# Reviewing an antibody interface on KhpA

The antibody Fv reviewed here covers a surface of the bacterial RNA-binding protein KhpA made of helices, a connecting loop and the edge of a neighbouring strand, where charged residues border a hydrophobic patch. All structures and binding outcomes below are computed, and none is measured.

KhpA sequence: MEQLITTIAKAIVDHPDEVKVNREEKKGEIVYTLSVHQDDIGKVIGKQGRIAKAIRTVVYAAASGKSMRVTLKIND

Starting Fv: VH: EVKLEESGGGLVQPGGSMKLSCAASGFTFSSNSMDWVRQSPEKGLEWVAEIEKTKKGIAIHYAESVKGRFTVSRDDSKSSVYLQMNSLRAEDTGIYYCSGTAFLYWGQGTLVTVSA VL: QVVLTQSPGIMSASPGEKVTITCSASSSVDNMYWFQQKPGTSPKLWIYSTSNYASGVPARFRGSGSGTSYSLTISRMEAEDAATYYCQQEETLPRTFGGGTKLEIK

Modelled complex:
């Protein structure tokens, strides 16, 4: 899952070397944290939301029957 | 730390003019979109304008209610965005927020009161 | 323009109660955004792109929906969740906000 999120983000951002994904397990919930370069934050959050939409689609398909939450960490 | 600080609000008569400023720090201003959003008890949150620097130049959009009266601009060397407001009306009264990076960052707002 | 209608306009919830706030769009949008605002402060991005969460948003918050129907759910209300919540679409011009839902703690 981390590798898949990383691959999607790296394909879209301008600074693929700054993409980092951390996985944490908290009280039966898996939380993925995505970090990107400050110049790429708008691509994650913004009006097209391509990275967030792609990640949500993949996480939802893979998490059938499990609770999963993606949290995108803002650089700084 | 990202900071946005609006200034220039105050009391103005209908038909008057006012210029708002928003100073930004703590992020790469030139690669981020900037928006003006206003808030009033009657209309809640209302998007006013956006300004984005793209590779093809500057893209600017306005809400229909302010088009022709308001002008948004940016100065990347000062990490600042401005809102020139002309022909002000009572319905323009509200708190004006500067917001950046797809509405992630918000200033504290500056109050604009348009009253006879 | 896309008109966003939030329901309810105001509600109260006891600690531990499940809360659901809805946002209905006048035409289909791909994503919904949610902002939390407390009195005397600026709005805060809370949920972006329907079901992704800003840093610091508690796990009890969930966003969901598609098309014209979106919701924000709190699984167990806490006192700190008392605020006004706004939905927003930013995929088409003009960018539009819902009218807000004021959530109070009992």
């Amino acid at each position: 899952m981390e590798q898949l999120i990383t691959t999607i983000a790296k394909a879209i951002v301008d600074h693929p070397d700054e993409v980092k994904v951390n996985r944490e397990e908290k009280k039966g919930e898996i939380v993925y944290t995505l970090s990107v370069h400050q110049d790429d934050i708008g691509k994650v959050i913004g009006k097209q939301g391509r990275i967030a939409k792609a990640i949500r689609t993949v996480v939802y398909a893979a998490a059938s029957g499990k609770s999963m939450r993606v949290t995108l960490k803002i650089n700084d | 730390e990202v900071k946005l600080e609006e200034s220039g609000g105050g009391l103005v008569q209908p038909g008057g003019s006012m210029k708002l400023s928003c100073a930004a720090s703590g992020f790469t201003f030139s690669s981020n979109s900037m928006d003006w959003v206003r808030q009033s008890p009657e209309k809640g949150l209302e998007w006013v304008a956006e300004i984005e620097k793209t590779k093809k130049g500057i893209a600017i959009h306005y809400a229909e209610s302010v088009k022709g009266r308001f002008t948004v601009s940016r100065d990347d060397s000062k990490s600042s965005v401005y809102l020139q407001m002309n022909s002000l009306r009572a319905e323009d009264t509200g708190i004006y927020y500067c917001s950046g990076t797809a509405f992630l960052y918000w200033g504290q707002g500056t109050l604009v009161t348009v009253s006879a | 323009q896309v008109v966003l209608t939030q329901s309810p306009g105001i509600m109260s919830a006891s600690p531990g109660e499940k809360v659901t706030i809805t946002c209905s769009a006048s035409s289909s949008v791909d994503n919904m955004y949610w902002f939390q605002q407390k009195p005397g402060t600026s709005p805060k991005l809370w949920i972006y792109s329907t079901s992704n969460y800003a840093s610091g948003v508690p796990a009890r918050f969930r966003g969901s929906g598609s098309g014209t129907s979106y919701s924000l759910t709190i699984s167990r209300m806490e006192a700190e969740d008392a605020a006004t919540y706004y939905c927003q679409q930013e995929e088409t011009l003009p960018r539009t906000f819902g009218g807000g839902t004021k959530l109070e703690i009992k």

Binder residues are marked HC (heavy chain) or LC (light chain), and unmarked residues belong to KhpA. Numbering is sequential along each chain. The baseline is the best design so far, initially the starting Fv.

## Mutant 1

Against the baseline, LC p.Ser51Ile + LC p.Asn52Leu likely wins on predicted binding. Both original polar residues only graze KhpA. LC Ile51 now rests against Arg56, Val59 and Tyr60, while LC Leu52 reaches Ala52, Ile55 and Val70. Burying this largely nonpolar helix face plausibly explains the gain. Both edits carry forward.

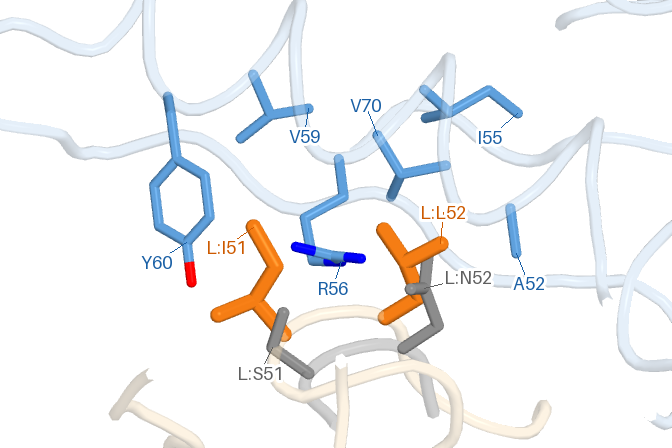
LC p.Ser51Ile + LC p.Asn52Leu, with old side chains gray, new ones orange, and KhpA Ala52, Ile55, Arg56, Val59, Tyr60 and Val70 blue. Throughout, dashed lines are the polar contacts of just the one model drawn; the text follows the consensus of the predictions, so the two can differ.

## Mutant 2

The binder bearing HC p.Tyr105Trp + LC p.Tyr48His is predicted to engage KhpA less tightly than the baseline does. HC Trp105 firms up a marginal contact with Ile74. However, LC Tyr48 covers Val44, Ile45, Ala52 and Leu72, and the smaller, more polar histidine keeps only Ile45 and Leu72, perhaps leaving the patch poorly covered. Neither edit is kept.

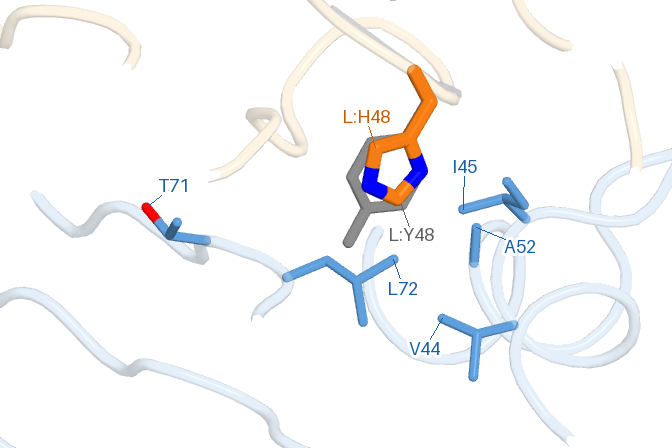
LC p.Tyr48His beside KhpA Val44, Ile45, Ala52 and Leu72.

## Mutant 3

In the LC p.Ser49Arg + LC p.Ser55Glu mutant, modelled recognition of KhpA is far poorer than in the baseline. LC Arg49 trades the serine's hydrogen bonding with Arg56 for a bond to the Gly46 backbone and contact with Ala52, which LC Tyr48 loses. LC Glu55 retains backbone pairing with Leu72 and adds contacts with Thr71, Lys73 and Ile74. These additions apparently cannot offset the disturbance at the helix, and the baseline stands.

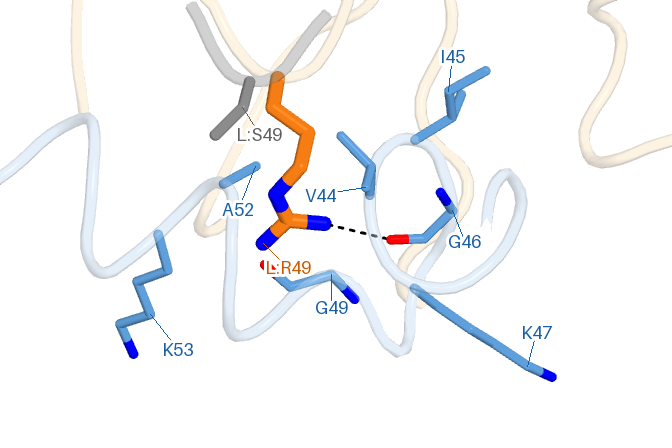
LC p.Ser49Arg near KhpA Ile45, Gly46, Lys47 and Ala52.

## Mutant 4

Against the baseline, HC p.Leu104Ala + LC p.Tyr48Phe is predicted to win on binding by a wide margin. HC Ala104 largely withdraws from Ile45 and Ile74, while LC Phe48 keeps the tyrosine's partners. Elsewhere, LC Leu45 regains Ile45 and HC Tyr105 meets Asn75. The contacts do not readily explain so large a gain; relief of crowding or removal of a hydroxyl from nonpolar surroundings may contribute. Both edits carry forward.

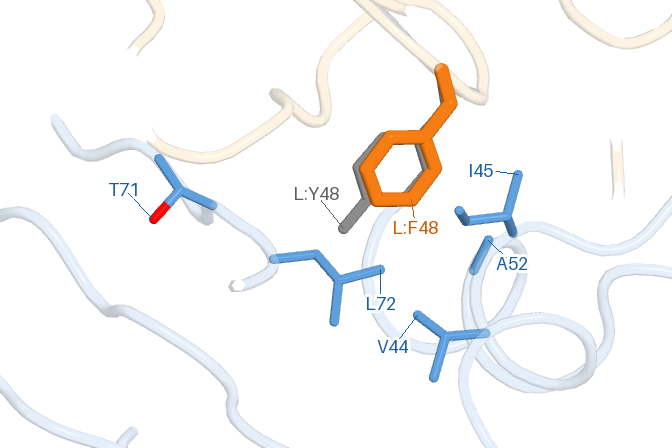
LC p.Tyr48Phe among KhpA Val44, Ile45, Ala52 and Leu72.

## Mutant 5

The binder bearing LC p.Ala54Ile + LC p.Glu90Gln is expected to engage KhpA more tightly than the baseline does. LC Ile54 settles against Ile74, which alanine scarcely reaches, and HC Tyr105 gains a hydrogen bond to the Ile74 backbone. LC Gln90 lies against Lys47 as the glutamate does. Better coverage of Ile74 is a plausible cause, and both edits join the baseline.

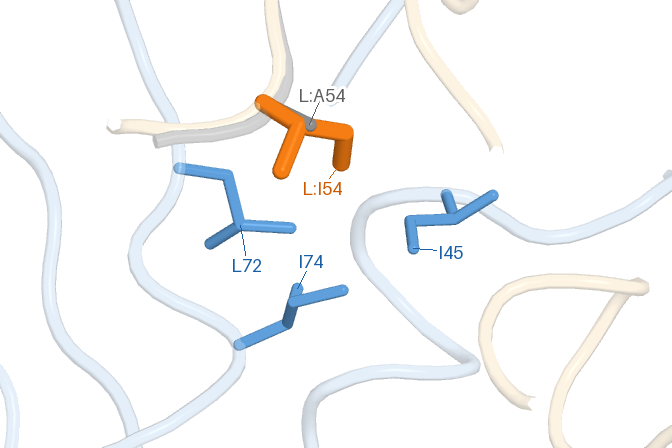
LC p.Ala54Ile with KhpA Ile45, Leu72 and Ile74.

## Mutant 6

In the HC p.Asp35Gly + LC p.Phe48Leu mutant, predicted recognition is poorer than in the baseline. Glycine removes the salt bridge from HC Asp35 to Lys47. LC Leu48 holds Ile45 but lets go of Val44, Ala52 and Leu72. Either loss could account for the decline, and both edits are dropped.

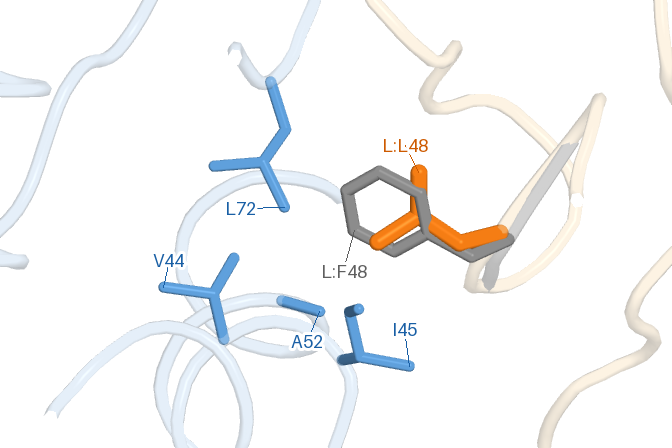
LC p.Phe48Leu beside KhpA Val44, Ile45, Ala52 and Leu72.

## Mutant 7

Against the baseline, LC p.Ser49Arg + LC p.Ile51Met likely loses on computed binding. LC Arg49 gives up the Arg56 hydrogen bond, bonds to the Val44 and Gly46 backbones and leans on Ile55. LC Leu52 loses Ala52 and Ile55, suggesting that arginine competes with its neighbours for room. LC Met51 keeps Val59 but exchanges Arg56 and Tyr60 for Ala63. The baseline is unchanged.

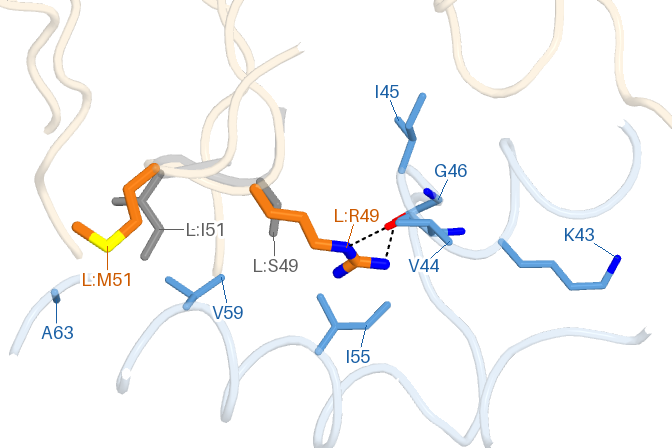
LC p.Ser49Arg + LC p.Ile51Met with KhpA Val44, Gly46, Ile55, Val59 and Ala63.

## Mutant 8

The binder bearing HC p.Thr28Tyr + LC p.Asn31Gln is predicted to engage KhpA about as tightly as the baseline does. HC Tyr28 lies against His37 and Asp39 but lacks the threonine's hydrogen bonds to Asp39. LC Gln31 reaches Lys53, whereas asparagine only brushes Arg56. These peripheral exchanges may cancel or simply matter little. Neither is kept.

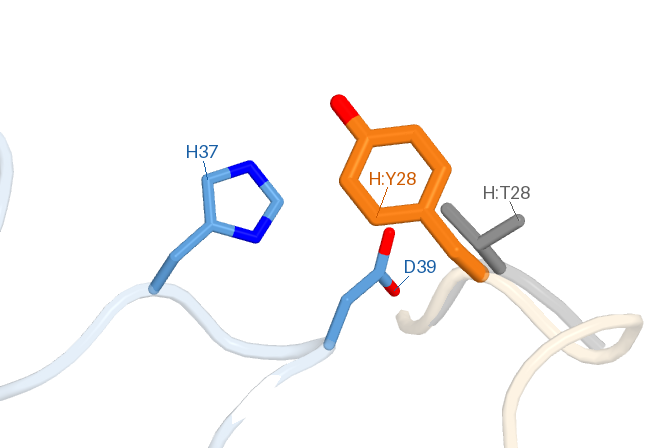
HC p.Thr28Tyr next to KhpA His37 and Asp39.

## Mutant 9

In the LC p.Leu52Trp + LC p.Arg95Tyr mutant, computed recognition falls far below the baseline's. LC Trp52 keeps Ala52 and Ile55 and adds Leu34, Val70, Thr71 and Leu72. LC Tyr95 stays against Lys47 while removing a nearby positive charge. Yet LC Ile51 loses Val59, and LC Asp30 loses its salt bridge to Arg56. The bulky indole may distort the fit despite touching more residues. Both edits are discarded.

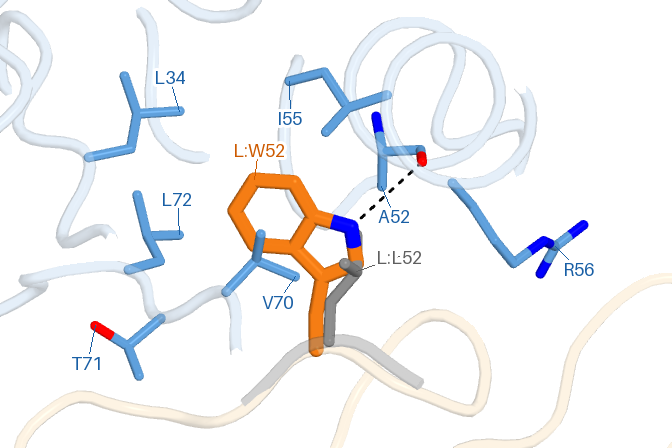
LC p.Leu52Trp among KhpA Leu34, Ala52, Ile55, Val70 and Leu72.

## Mutant 10

Against the baseline, HC p.Tyr105Arg + LC p.Tyr53Leu is predicted to lose heavily on binding. HC Arg105 preserves hydrogen bonds to Gln38 and the Ile74 backbone, but not the ring's packing against Ile74. LC Leu53 shifts from Arg69 to Thr71 and keeps backbone pairing with Leu72 while losing it with Val70. A looser hold along the strand may be responsible. The baseline stays.

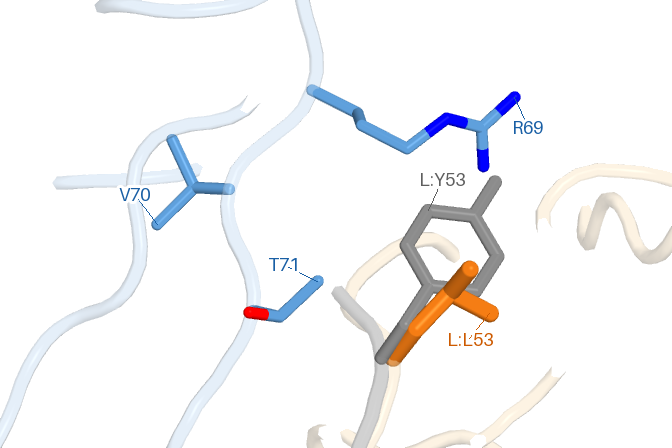
LC p.Tyr53Leu alongside KhpA Arg69, Val70 and Thr71.

## Mutant 11

The binder bearing LC p.Phe48Tyr + LC p.Leu52Asn is modelled to engage KhpA far less tightly than the baseline does. Both edits restore starting residues. LC Tyr48 touches the same partners as phenylalanine, while LC Asn52 only skims Ala52 and Ile55. This supports a preference for nonpolar groups here, without showing which position matters more. Neither reversion is kept.

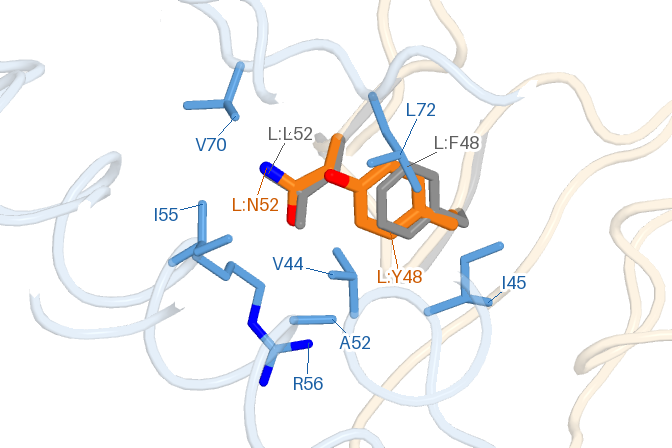
LC p.Phe48Tyr + LC p.Leu52Asn with KhpA Val44, Ile45, Ala52, Ile55 and Leu72.

## Mutant 12

In the LC p.Phe48Leu + LC p.Tyr53Leu mutant, predicted recognition is far poorer than in the baseline. LC Leu48 loses Val44 and Ala52, whereas LC Leu53 retains both Arg69 contact and backbone pairing. Hydrogen bonds from LC Ser49 to Arg56 and from the LC Phe61 backbone to Arg69 disappear. Leucine may be a poor substitute for the broad, flat rings. The baseline stands.

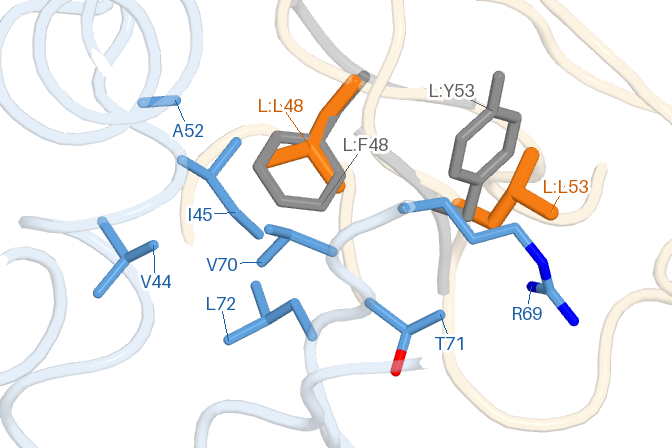
LC p.Phe48Leu + LC p.Tyr53Leu with KhpA Val44, Ile45, Ala52, Arg69, Val70 and Leu72.

## Mutant 13

Against the baseline, HC p.Tyr105Asp + LC p.Tyr53Gln is expected to lose on binding by a large margin. The short, charged HC Asp105 abandons Gln38 and Ile74. LC Gln53 maintains strand pairing and hydrogen-bonds to Arg69, although the LC Ala59 backbone loses its own bond to that arginine. Removing either ring could be costly, and neither edit carries forward.

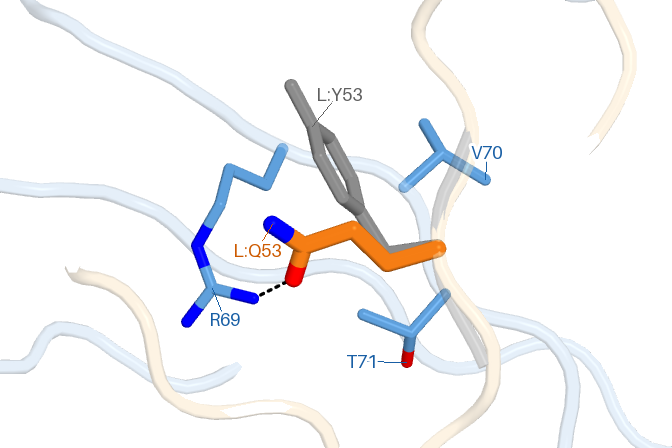
LC p.Tyr53Gln alongside KhpA Arg69, Val70 and Thr71.

## Mutant 14

The binder bearing HC p.Tyr105Trp + LC p.Arg95Trp is predicted to engage KhpA less tightly than the baseline does. HC Trp105 touches Ile41 and Ile74 but forfeits the hydrogen bonds to Gln38 and the Ile74 backbone. LC Trp95 remains against Lys47, and the salt bridge from LC Asp30 to Arg56 is lost. Extra nonpolar surface seemingly fails to repay these polar losses. Both edits are dropped.

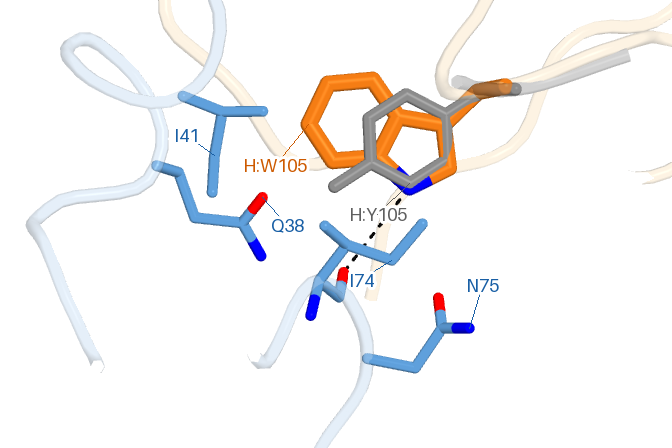
HC p.Tyr105Trp near KhpA Gln38, Ile41, Ile74 and Asn75.

## Mutant 15

In the LC p.Leu52Val + LC p.Tyr53Leu mutant, modelled recognition is much poorer than in the baseline. The shorter LC Val52 touches Thr71 instead of Ala52 and Ile55, suggesting that it cannot reach the helix. LC Leu53 keeps the tyrosine's contacts and adds Thr71, so its contacts reveal no clear penalty. Neither edit is kept.

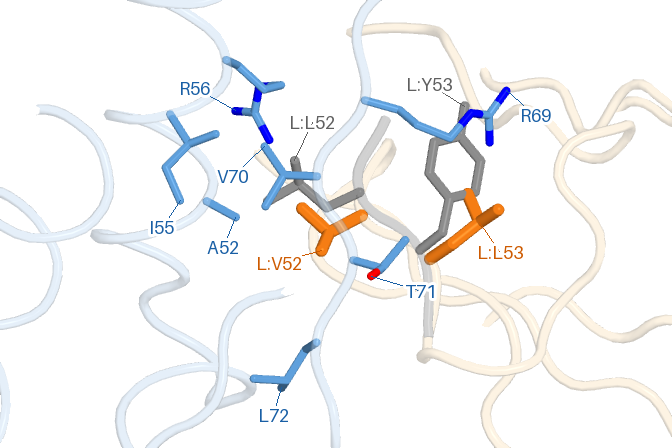
LC p.Leu52Val + LC p.Tyr53Leu with KhpA Ala52, Ile55, Arg69, Val70, Thr71 and Leu72.

## The resulting design

Mutant 5 is the best overall, with a confidently modelled interface and far better predicted binding than the starting Fv. It carries HC p.Leu104Ala + LC p.Tyr48Phe + LC p.Ser51Ile + LC p.Asn52Leu + LC p.Ala54Ile + LC p.Glu90Gln.

Final Fv: VH: EVKLEESGGGLVQPGGSMKLSCAASGFTFSSNSMDWVRQSPEKGLEWVAEIEKTKKGIAIHYAESVKGRFTVSRDDSKSSVYLQMNSLRAEDTGIYYCSGTAFAYWGQGTLVTVSA VL: QVVLTQSPGIMSASPGEKVTITCSASSSVDNMYWFQQKPGTSPKLWIFSTILYISGVPARFRGSGSGTSYSLTISRMEAEDAATYYCQQQETLPRTFGGGTKLEIK

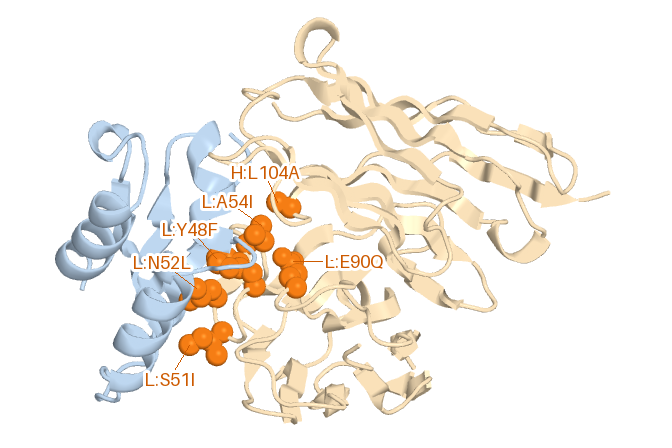
The final complex, with KhpA pale blue, the binder pale orange and side chains that differ from the start as orange spheres.

## What KhpA wants from a binder

The predictions favor a fitted hydrophobic surface in and around CDR-L2, although paired edits leave each individual preference an inference. They favor phenylalanine at LC 48 over Val44, Ile45, Ala52 and Leu72, with a small residue at HC 104. Medium aliphatic side chains suit LC 51 against Val59 and Tyr60, LC 52 against Ala52 and Ile55, and LC 54 against Ile74.

Around this core, the favored design pairs its backbone with Val70 and Leu72 and keeps LC Tyr53 against Arg69; every mutant replacing that tyrosine fares far worse. It also retains HC Tyr105 for both packing and hydrogen bonding, LC Ser49 and LC Asp30 at Arg56, and acidic HC Asp35 and HC Glu50 at Lys47.

The predictions argue against smaller or more polar residues at LC 48 and LC 52, tryptophan at LC 52, and arginine at LC 49. Aromatic replacements at LC 95 show no benefit in the pairs tried. Added contacts are a poor guide when they displace those already covering the helices and strand edge.